The target was a YjgF-like protein from leotiomyceta: MSKFQLFDYAGWGEFAATEVHMSQSVRVGDRIEISGQGKFGILNTLEVPCANQRLQAQIENAFANVDLALKNAGASKGVGQAYKVVSYHCPLGEKTTELMVKAFRKHFPDHRPLWTEIGVAKLGLPDMKVEIEVVAVAD

The starting binder was a 94-residue minibinder: MREFSEREKEEARDTLRRIAREVRREGRDLTVEEMREILRAVTIASGVPVSDGEGDLYYMYLRWLLKKNLPDDDADFLARKFRRAMEALRRALR

Co-folded model of the target and the binder:
């Protein structure tokens, strides 16, 4: 009997499971952990927006994918069940923390999660500016 | 993202087929608007959100989604044209 359960949401998750040999979420008892989630779901290159609007869009999309990964793994309230956040930024620039705090106030209105904010040289795809992983409690 | 009807999904597949036919017939590259249409149509047809992107893994993913919705030759054609157009756009924005 497996002591952990893996989950792969539709689309990117299914693709990654079959073509990249990885999963998006794991549940161990009441604890859920997820792989880093990024920009998928919003166009950011085909538009002519300023750099801050592109970063904000990637942050919101990353949170939407965190929400999806958590719900897929048994956290019915999604991102609101996260108590620890690690965010990776390429780059960790002048507006990054401000935009992340804005997203935190939106997504965590009733608690303040643990947070580690990390600047990195590169992320897994060339156009990625942010990647977010969380630990959450299951239902 | 809302659930799309089977009619909406089939209309999205028709859009993908139309773009493939027109671009192949005219021997040209995709316009930016056609690139947007492709991503919207793949989103609807696949029932999952699809963004633009770059890098080999992204193009593998886009091709994987296209193959679920089109005959292989049309899927391969659109994936190659999308990659070509995206790479050209990225160079122009440098």
């Amino acid at each position: 009997m497996s002591k952990f359960q893996l989950f792969d949401y539709a689309g990117w998750g299914e693709f990654a499971a079959t073509e990249v040999h990885m999963s998006q979420s794991v549940r161990v008892g009441d604890r859920i952990e997820i792989s880093g989630q990024g920009k998928f779901g919003i166009l950011n290159t085909l538009e002519v927006p300023c750099a801050n609007q592109r970063l904000q869009a990637q942050i919101e999309n990353a949170f939407a994918n965190v929400d999806l990964a958590l719900k897929n793994a048994g956290a019915s309230k999604g991102v609101g069940q996260a108590y620890k956040v690690v965010s990776y930024h390429c780059p960790l620039g002048e507006k990054t923390t401000e935009l992340m705090v804005k997203a935190f106030r939106k997504h965590f209105p009733d608690h303040r999660p643990l947070w580690t904010e990390i600047g990195v040289a590169k992320l897994g795809l060339p156009d990625m500016k942010v990647e977010i992983e969380v630990v959450a409690v299951a239902d | 993202m809302r659930e799309f009807s089977e009619r909406e999904k089939e209309e999205a597949r028709d859009t993908l087929r139309r773009i493939a036919r027109e671009v192949r017939r005219e021997g040209r590259d995709l316009t930016v608007e056609e690139m947007r249409e492709i991503l919207r149509a793949v989103t609807i047809a696949s029932g999952v959100p699809v963004s633009d992107g770059e890098g080999d893994l992204y193009y593998m993913y886009l091709r994987w989604l296209l193959k679920k919705n089109l005959p292989d030759d049309d899927a391969d054609f659109l994936a190659r044209k999308f990659r070509r157009a995206m790479e050209a756009l990225r160079r122009a924005l440098r």

The site combined a helix and several loops of the target. Binder helix 3 laid L57, M60, Y61 and W64 along the target helix bearing W12, F15 and E19, while binder Y58 met target F40. The binder loop preceding helix 3 reached target A10, G11, G41, L46, P126 and D127, and binder helix 2 also rested against target L46.

All structures and changes in binding were computed from modelled interfaces, not measured. Each mutant was made from the best design so far, called the baseline, and compared with it.

The first mutant carried L93R, in binder helix 4, where the leucine had no lasting contact with the target. The swap was predicted to be beneficial. The new arginine lay near target R54, binder D52 gained a hydrogen bond to target T45, and binder R36 lost its hold on target L46. Like charges repel, so the arginine's own contacts did not explain the gain. This mutant became the baseline.

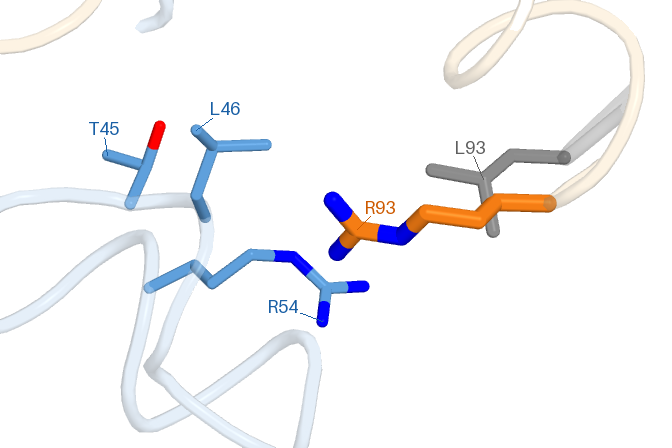
L93R is shown with target T45, L46 and R54, the old side chain in gray, the new one in orange and target residues in blue. Dashes in these pictures mark polar contacts in a single prediction; the text counts only contacts that most of the models share.

In R40E+M60R+R83K, only M60 had been in steady contact, lying against target F15 from helix 3. The combination was predicted to be beneficial, and all three swaps were kept. Binder R60 formed a salt bridge with target E19, while binder E40 and K83 stayed out of the interface. Binder L39 also settled against target N44 and L46, and binder S51 bonded to the backbone of target K39. The charge pair was a plausible cause, although this mutant did not isolate it.

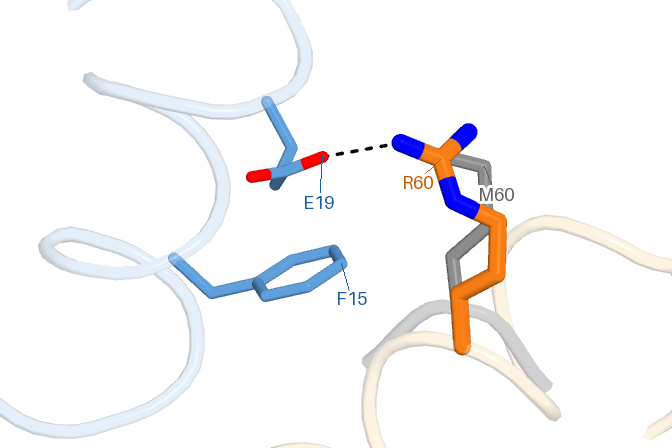
M60R is shown with target F15 and E19.

G53R+R60M+R93K altered a loop glycine that grazed target K39 and D127, the arginine paired with target E19, and the arginine that by now bonded to the backbone of target T45 and L46. It was predicted to be strongly deleterious. The binder shifted, with R53 reaching target Y9, W12 and G38. Binder M60 returned to target F15, and K93 held only target T45. Loss of the E19 salt bridge and added bulk in the loop could both have contributed.

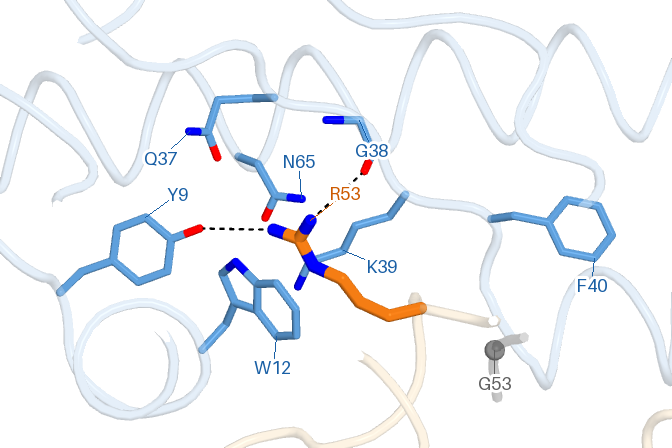
G53R is shown with the old binder laid onto the new pose, near target Y9, W12, G38 and K39.

T43A+D52E changed a helix 2 threonine without steady contact and a loop aspartate that lay along target N44, T45 and L46, hydrogen-bonding to K39 and T45. This pair was predicted to be beneficial and joined the baseline. Binder E52 kept the aspartate's contacts, and binder V32 gained one with target L46. The longer acid may have let the surfaces settle together, but the effects of the two swaps could not be separated.

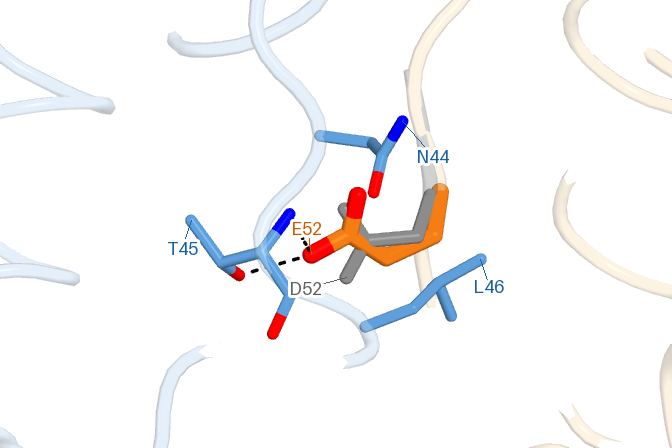
D52E is shown beside target N44, T45 and L46.

R36H replaced a helix 2 arginine that only brushed target N44, L46 and E47. Its predicted effect was strongly deleterious. The histidine leaned on target L46, but binder V32 lost that residue and binder S51 lost its bonds to target G41. A ring at this position may have disturbed the seating of the target loop.

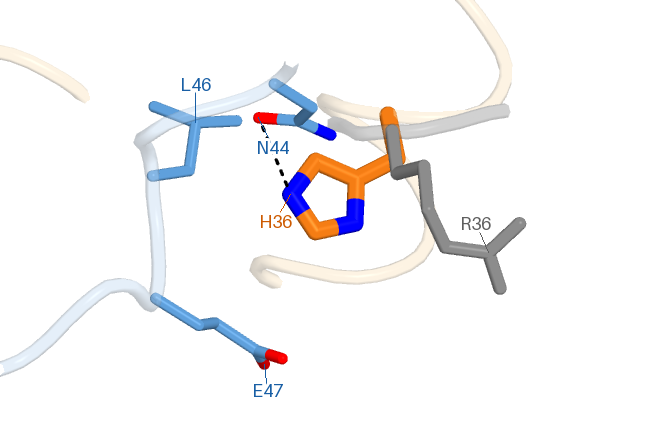
R36H is shown with target N44, L46 and E47.

E52Q+Y58F removed the charge from the glutamate lying along target N44 to L46, and the hydroxyl from the tyrosine touching target F40. Together the swaps were predicted to be highly deleterious. In a shifted pose, binder F58 still met target F40, but Q52 retained only a hydrogen bond to target T45. The lost contacts pointed toward position 52, without excluding a role for the hydroxyl.

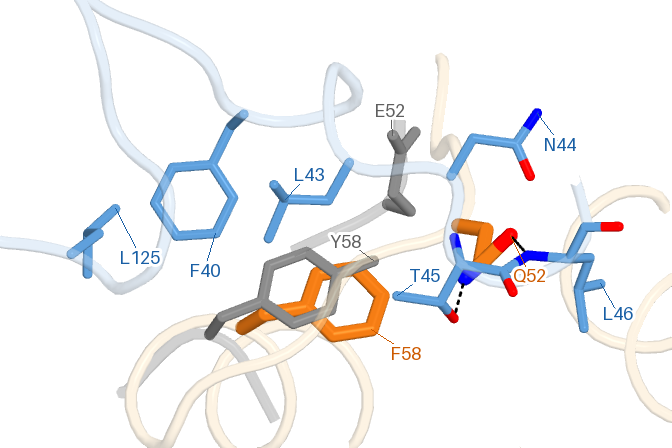
E52Q+Y58F is shown with target F40, N44, T45 and L46.

R36W+P49A changed the lightly engaged helix 2 arginine and a binder loop proline that rested on target G41 and I42. The mutant was predicted to be strongly deleterious. Binder W36 met target L46 and P49, and binder A49 met target I42 and L43. The pose moved, however, and binder V32 and M35 left target L46, perhaps displaced by the large indole.

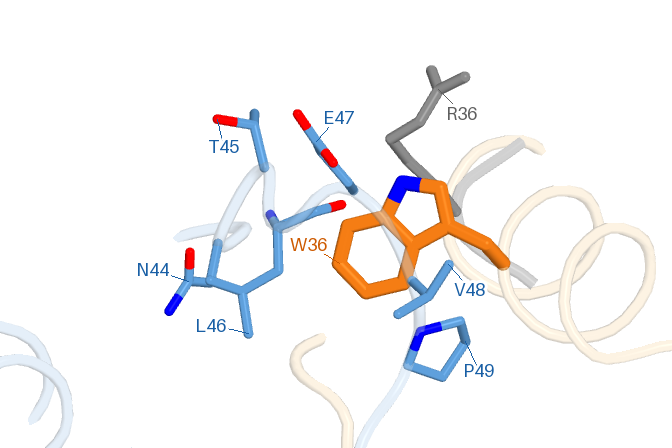
R36W is shown against the target loop from N44 to P49.

In V48Q+P49F, the binder's valine had touched target A10 and G11, and its proline target G41 and I42. A large deleterious effect was predicted. Binder Q48 kept only target G11, whereas F49 reached widely, to target K39, G41, I42, L43, P49 and N61. The binder shifted, and its V32 and M35 lost target L46. Accommodating the phenyl ring may have cost more elsewhere than it gained locally.

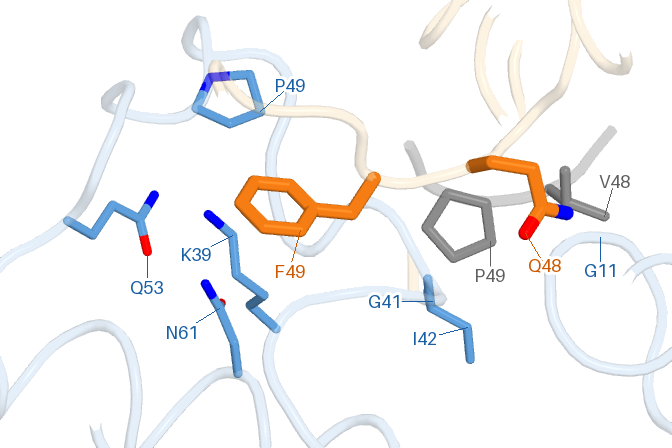
V48Q+P49F is shown with target G11, K39, G41, I42, P49 and N61.

R36Y+S51H combined a swap of the arginine skimming target L46 with one of the loop serine, which bonded to the backbone of target K39 and G41 and touched N44. This was predicted to be severely deleterious. The pose changed, leaving binder Y36 without a steady partner and H51 just grazing target L43. A small hydroxyl can approach a backbone closely, and the histidine ring probably could not take its place.

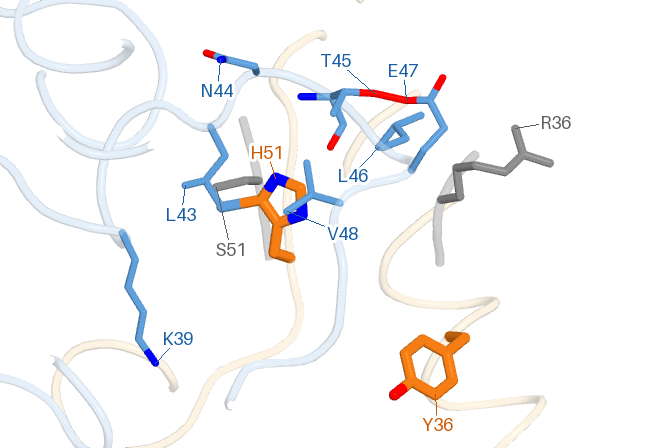
R36Y+S51H is shown with target K39, L43, N44 and L46.

L57F+Y61H altered helix 3, where the leucine nestled against target W12, F15 and V20, and the tyrosine covered target G11, W12 and F15 while bonding to the W12 backbone. The pair was predicted to be strongly deleterious. The binder could not be placed reliably, so no new contacts could be assigned. One or both swaps may have spoiled the fit around the target's aromatic rings.

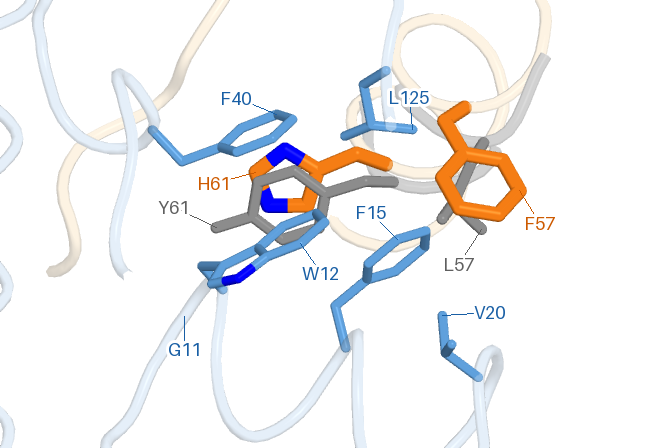
L57F+Y61H is shown with target G11, W12, F15 and V20.

V48A+R93N shortened the binder valine on target A10 and G11, and the arginine that lay against target R54 and bonded to the backbone of target T45, L46 and V48. The prediction was deleterious. Binder A48 scarcely reached its partners, and N93 made no stable contact. Both side chains were probably too short, although their shares of the loss were unknown.

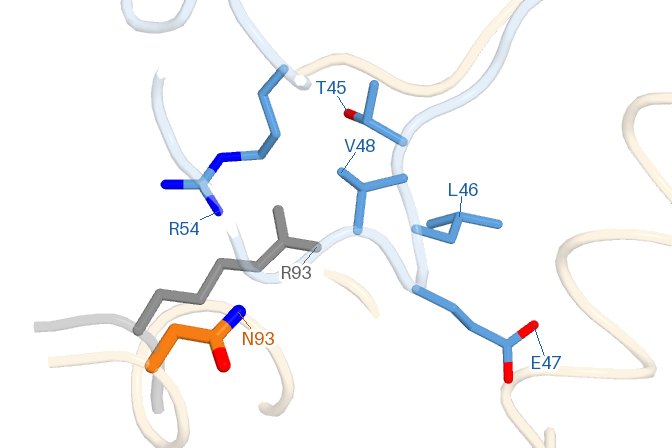
R93N is shown with target T45, L46, V48 and R54.

V32H exchanged the helix 2 valine that sat against target L46 and E47. This single swap was predicted to be highly deleterious. The histidine made only glancing contact with target L46, and binder S51 lost its bonds to target K39 and G41. A compact nonpolar side chain apparently suited the target leucine better than a polar ring did.

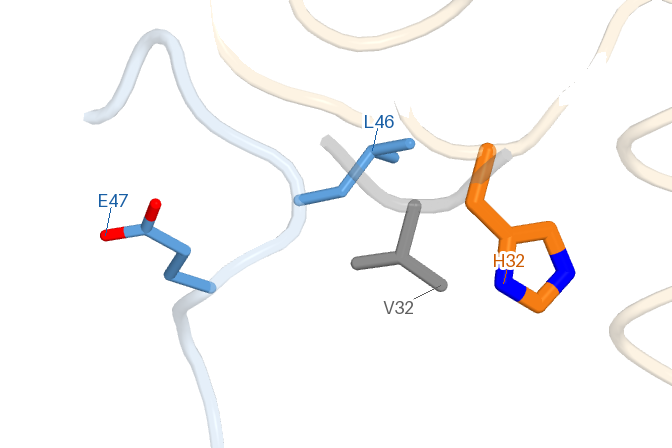
V32H is shown beside target L46 and E47.

G53R was then made alone, at the loop glycine that lightly touched target K39 and D127. It was predicted to be strongly deleterious. The arginine bonded to the backbone of target K39 and lay on F40, but the binder moved and its V32 and M35 lost target L46. Both mutants containing R53 changed pose, which suggested that the baseline arrangement had little room there.

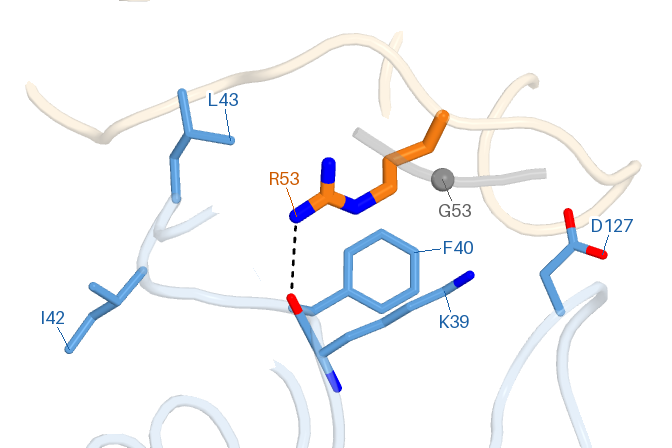
G53R is shown with target K39, F40 and D127.

R60W replaced the helix 3 arginine that formed the salt bridge with target E19. The predicted result was severely deleterious. Tryptophan contacted target F15 and E19 and even hydrogen-bonded to the latter, while binder M35 lost target L46. A neutral hydrogen bond and a larger surface seemed a poor substitute for the charge pair.

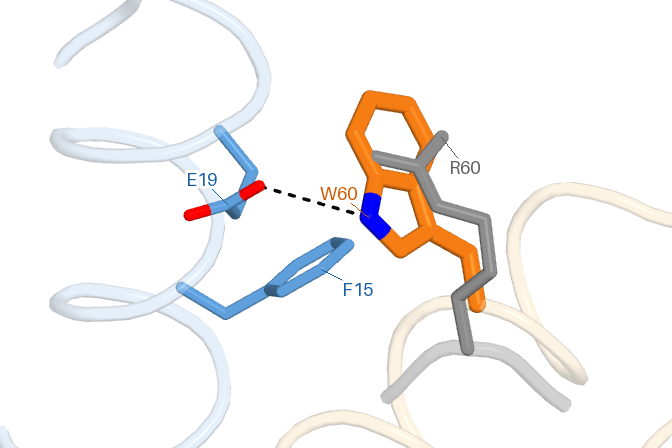
R60W is shown with target F15 and E19.

E54Y+L57I+R93H changed the loop glutamate on target D127, the leucine on target W12, F15 and V20, and the arginine bonded to the backbone of target T45, L46 and V48. The trio was predicted to be strongly deleterious. Binder Y54 only skimmed target P126 and D127, I57 traded target V20 for L125, and H93 touched only target V48. With several regions altered at once, no single swap could be blamed.

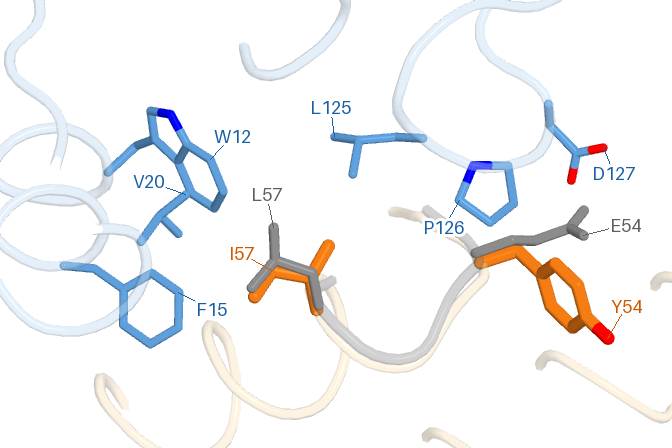
E54Y+L57I is shown with target W12, F15, V20, L125, P126 and D127.

V48Q+P49Q put glutamines in place of the binder loop residues resting on target A10 and G11, and on G41 and I42. The change was predicted to be highly deleterious. Binder Q48 lost target A10, and although Q49 bonded to the backbone of target G41 and I42, binder S51 let go of target G41 and N44. The loop may have needed the stiffness of valine and proline to position its serine.

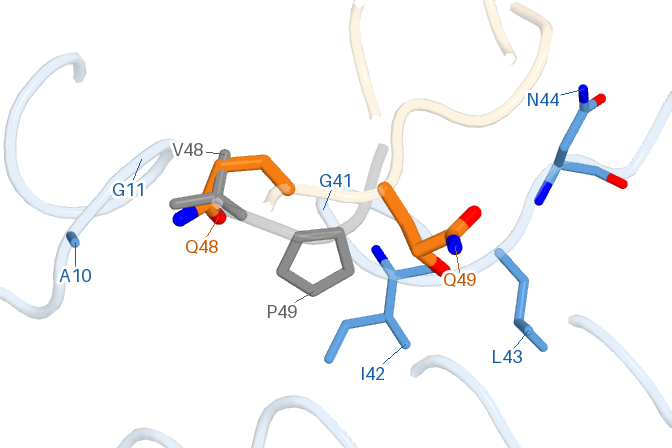
V48Q+P49Q is shown with target A10, G11, G41, I42 and N44.

R60L put an aliphatic side chain in place of the arginine paired with target E19. A strongly deleterious effect was predicted. Leucine lay against target F15, as the original methionine had, and the salt bridge vanished with no contact changes elsewhere. This was the cleanest indication that the positive charge mattered.

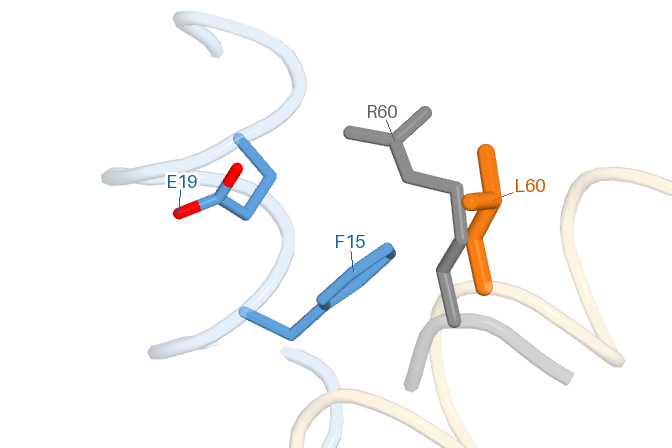
R60L is shown with target F15 and E19.

E52P+R60P replaced both the glutamate along target N44 to L46 and the arginine facing target E19. The prolines were predicted to be severely deleterious. In a shifted pose, binder P52 touched only target P49, and P60 only target F15. Besides removing polar contacts, proline lacks a backbone NH and may have distorted the loop or helix 3.

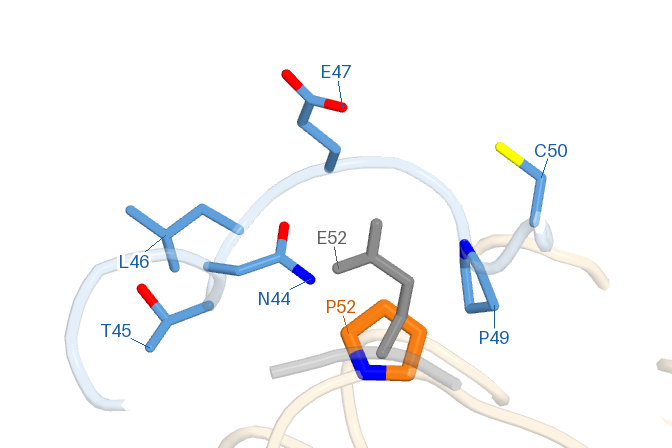
E52P is shown with target N44, T45, L46 and P49.

L57F+Y58R+Y61W changed the helix 3 residues that together covered target G11, W12, F15, V20 and F40. This mutant was predicted to be strongly deleterious. No trustworthy pose emerged, so contacts could not explain the result. Both mutants that lacked a pose contained L57F, but both also replaced binder Y61, leaving the cause unresolved.

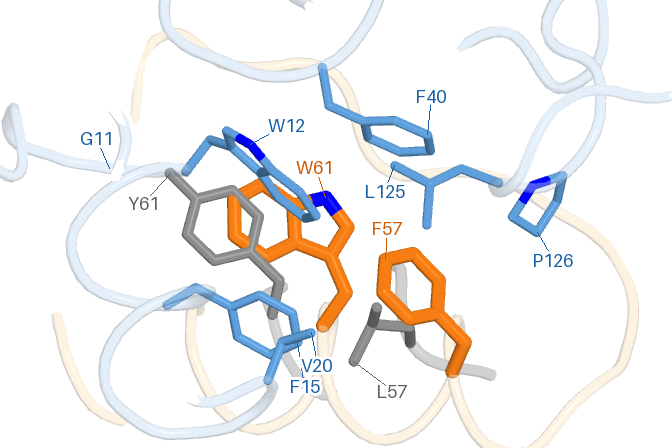
L57F+Y61W is shown with target G11, W12, F15, V20 and F40.

The best design overall carried R40E+T43A+D52E+M60R+R83K+L93R. Together these swaps were predicted to be strongly beneficial relative to the start, and the interface was modelled with confidence.

Its sequence was: MREFSEREKEEARDTLRRIAREVRREGRDLTVEEMREILEAVAIASGVPVSEGEGDLYYRYLRWLLKKNLPDDDADFLARKFKRAMEALRRARR

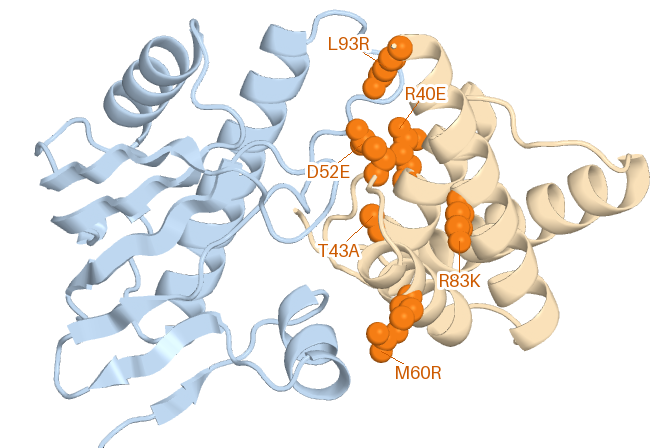
The final complex is shown with the target in pale blue, the binder in pale orange and the side chains that differ from the start as orange spheres.

Along the target helix, the predictions favored a fitted hydrophobic face with a positive charge beside it. Binder L57, Y61 and W64 covered the patch around target W12 and F15, Y58 met target F40, and R60 paired with target E19. Arginine at position 60 outperformed both leucine and tryptophan in single swaps.

Along the target loop from K39 to V48, they favored compact nonpolar contacts and hydrogen bonds to exposed backbone. Binder V32, M35, L39 and L89 surrounded target L46, while a small hydroxyl at 51, a glutamate at 52 and a long arginine at 93 supplied hydrogen bonds. The binder's own loop fared best with V48, P49, G53 and E54 retained, though only the glycine was tested alone.

The predictions disfavored rings at binder positions 32 and 36, a bulky residue at 53, loss of the charge at 60, and joint replacement of L57 and Y61. New local contacts were not enough when they came at the cost of the binder's hold on target G41 and L46.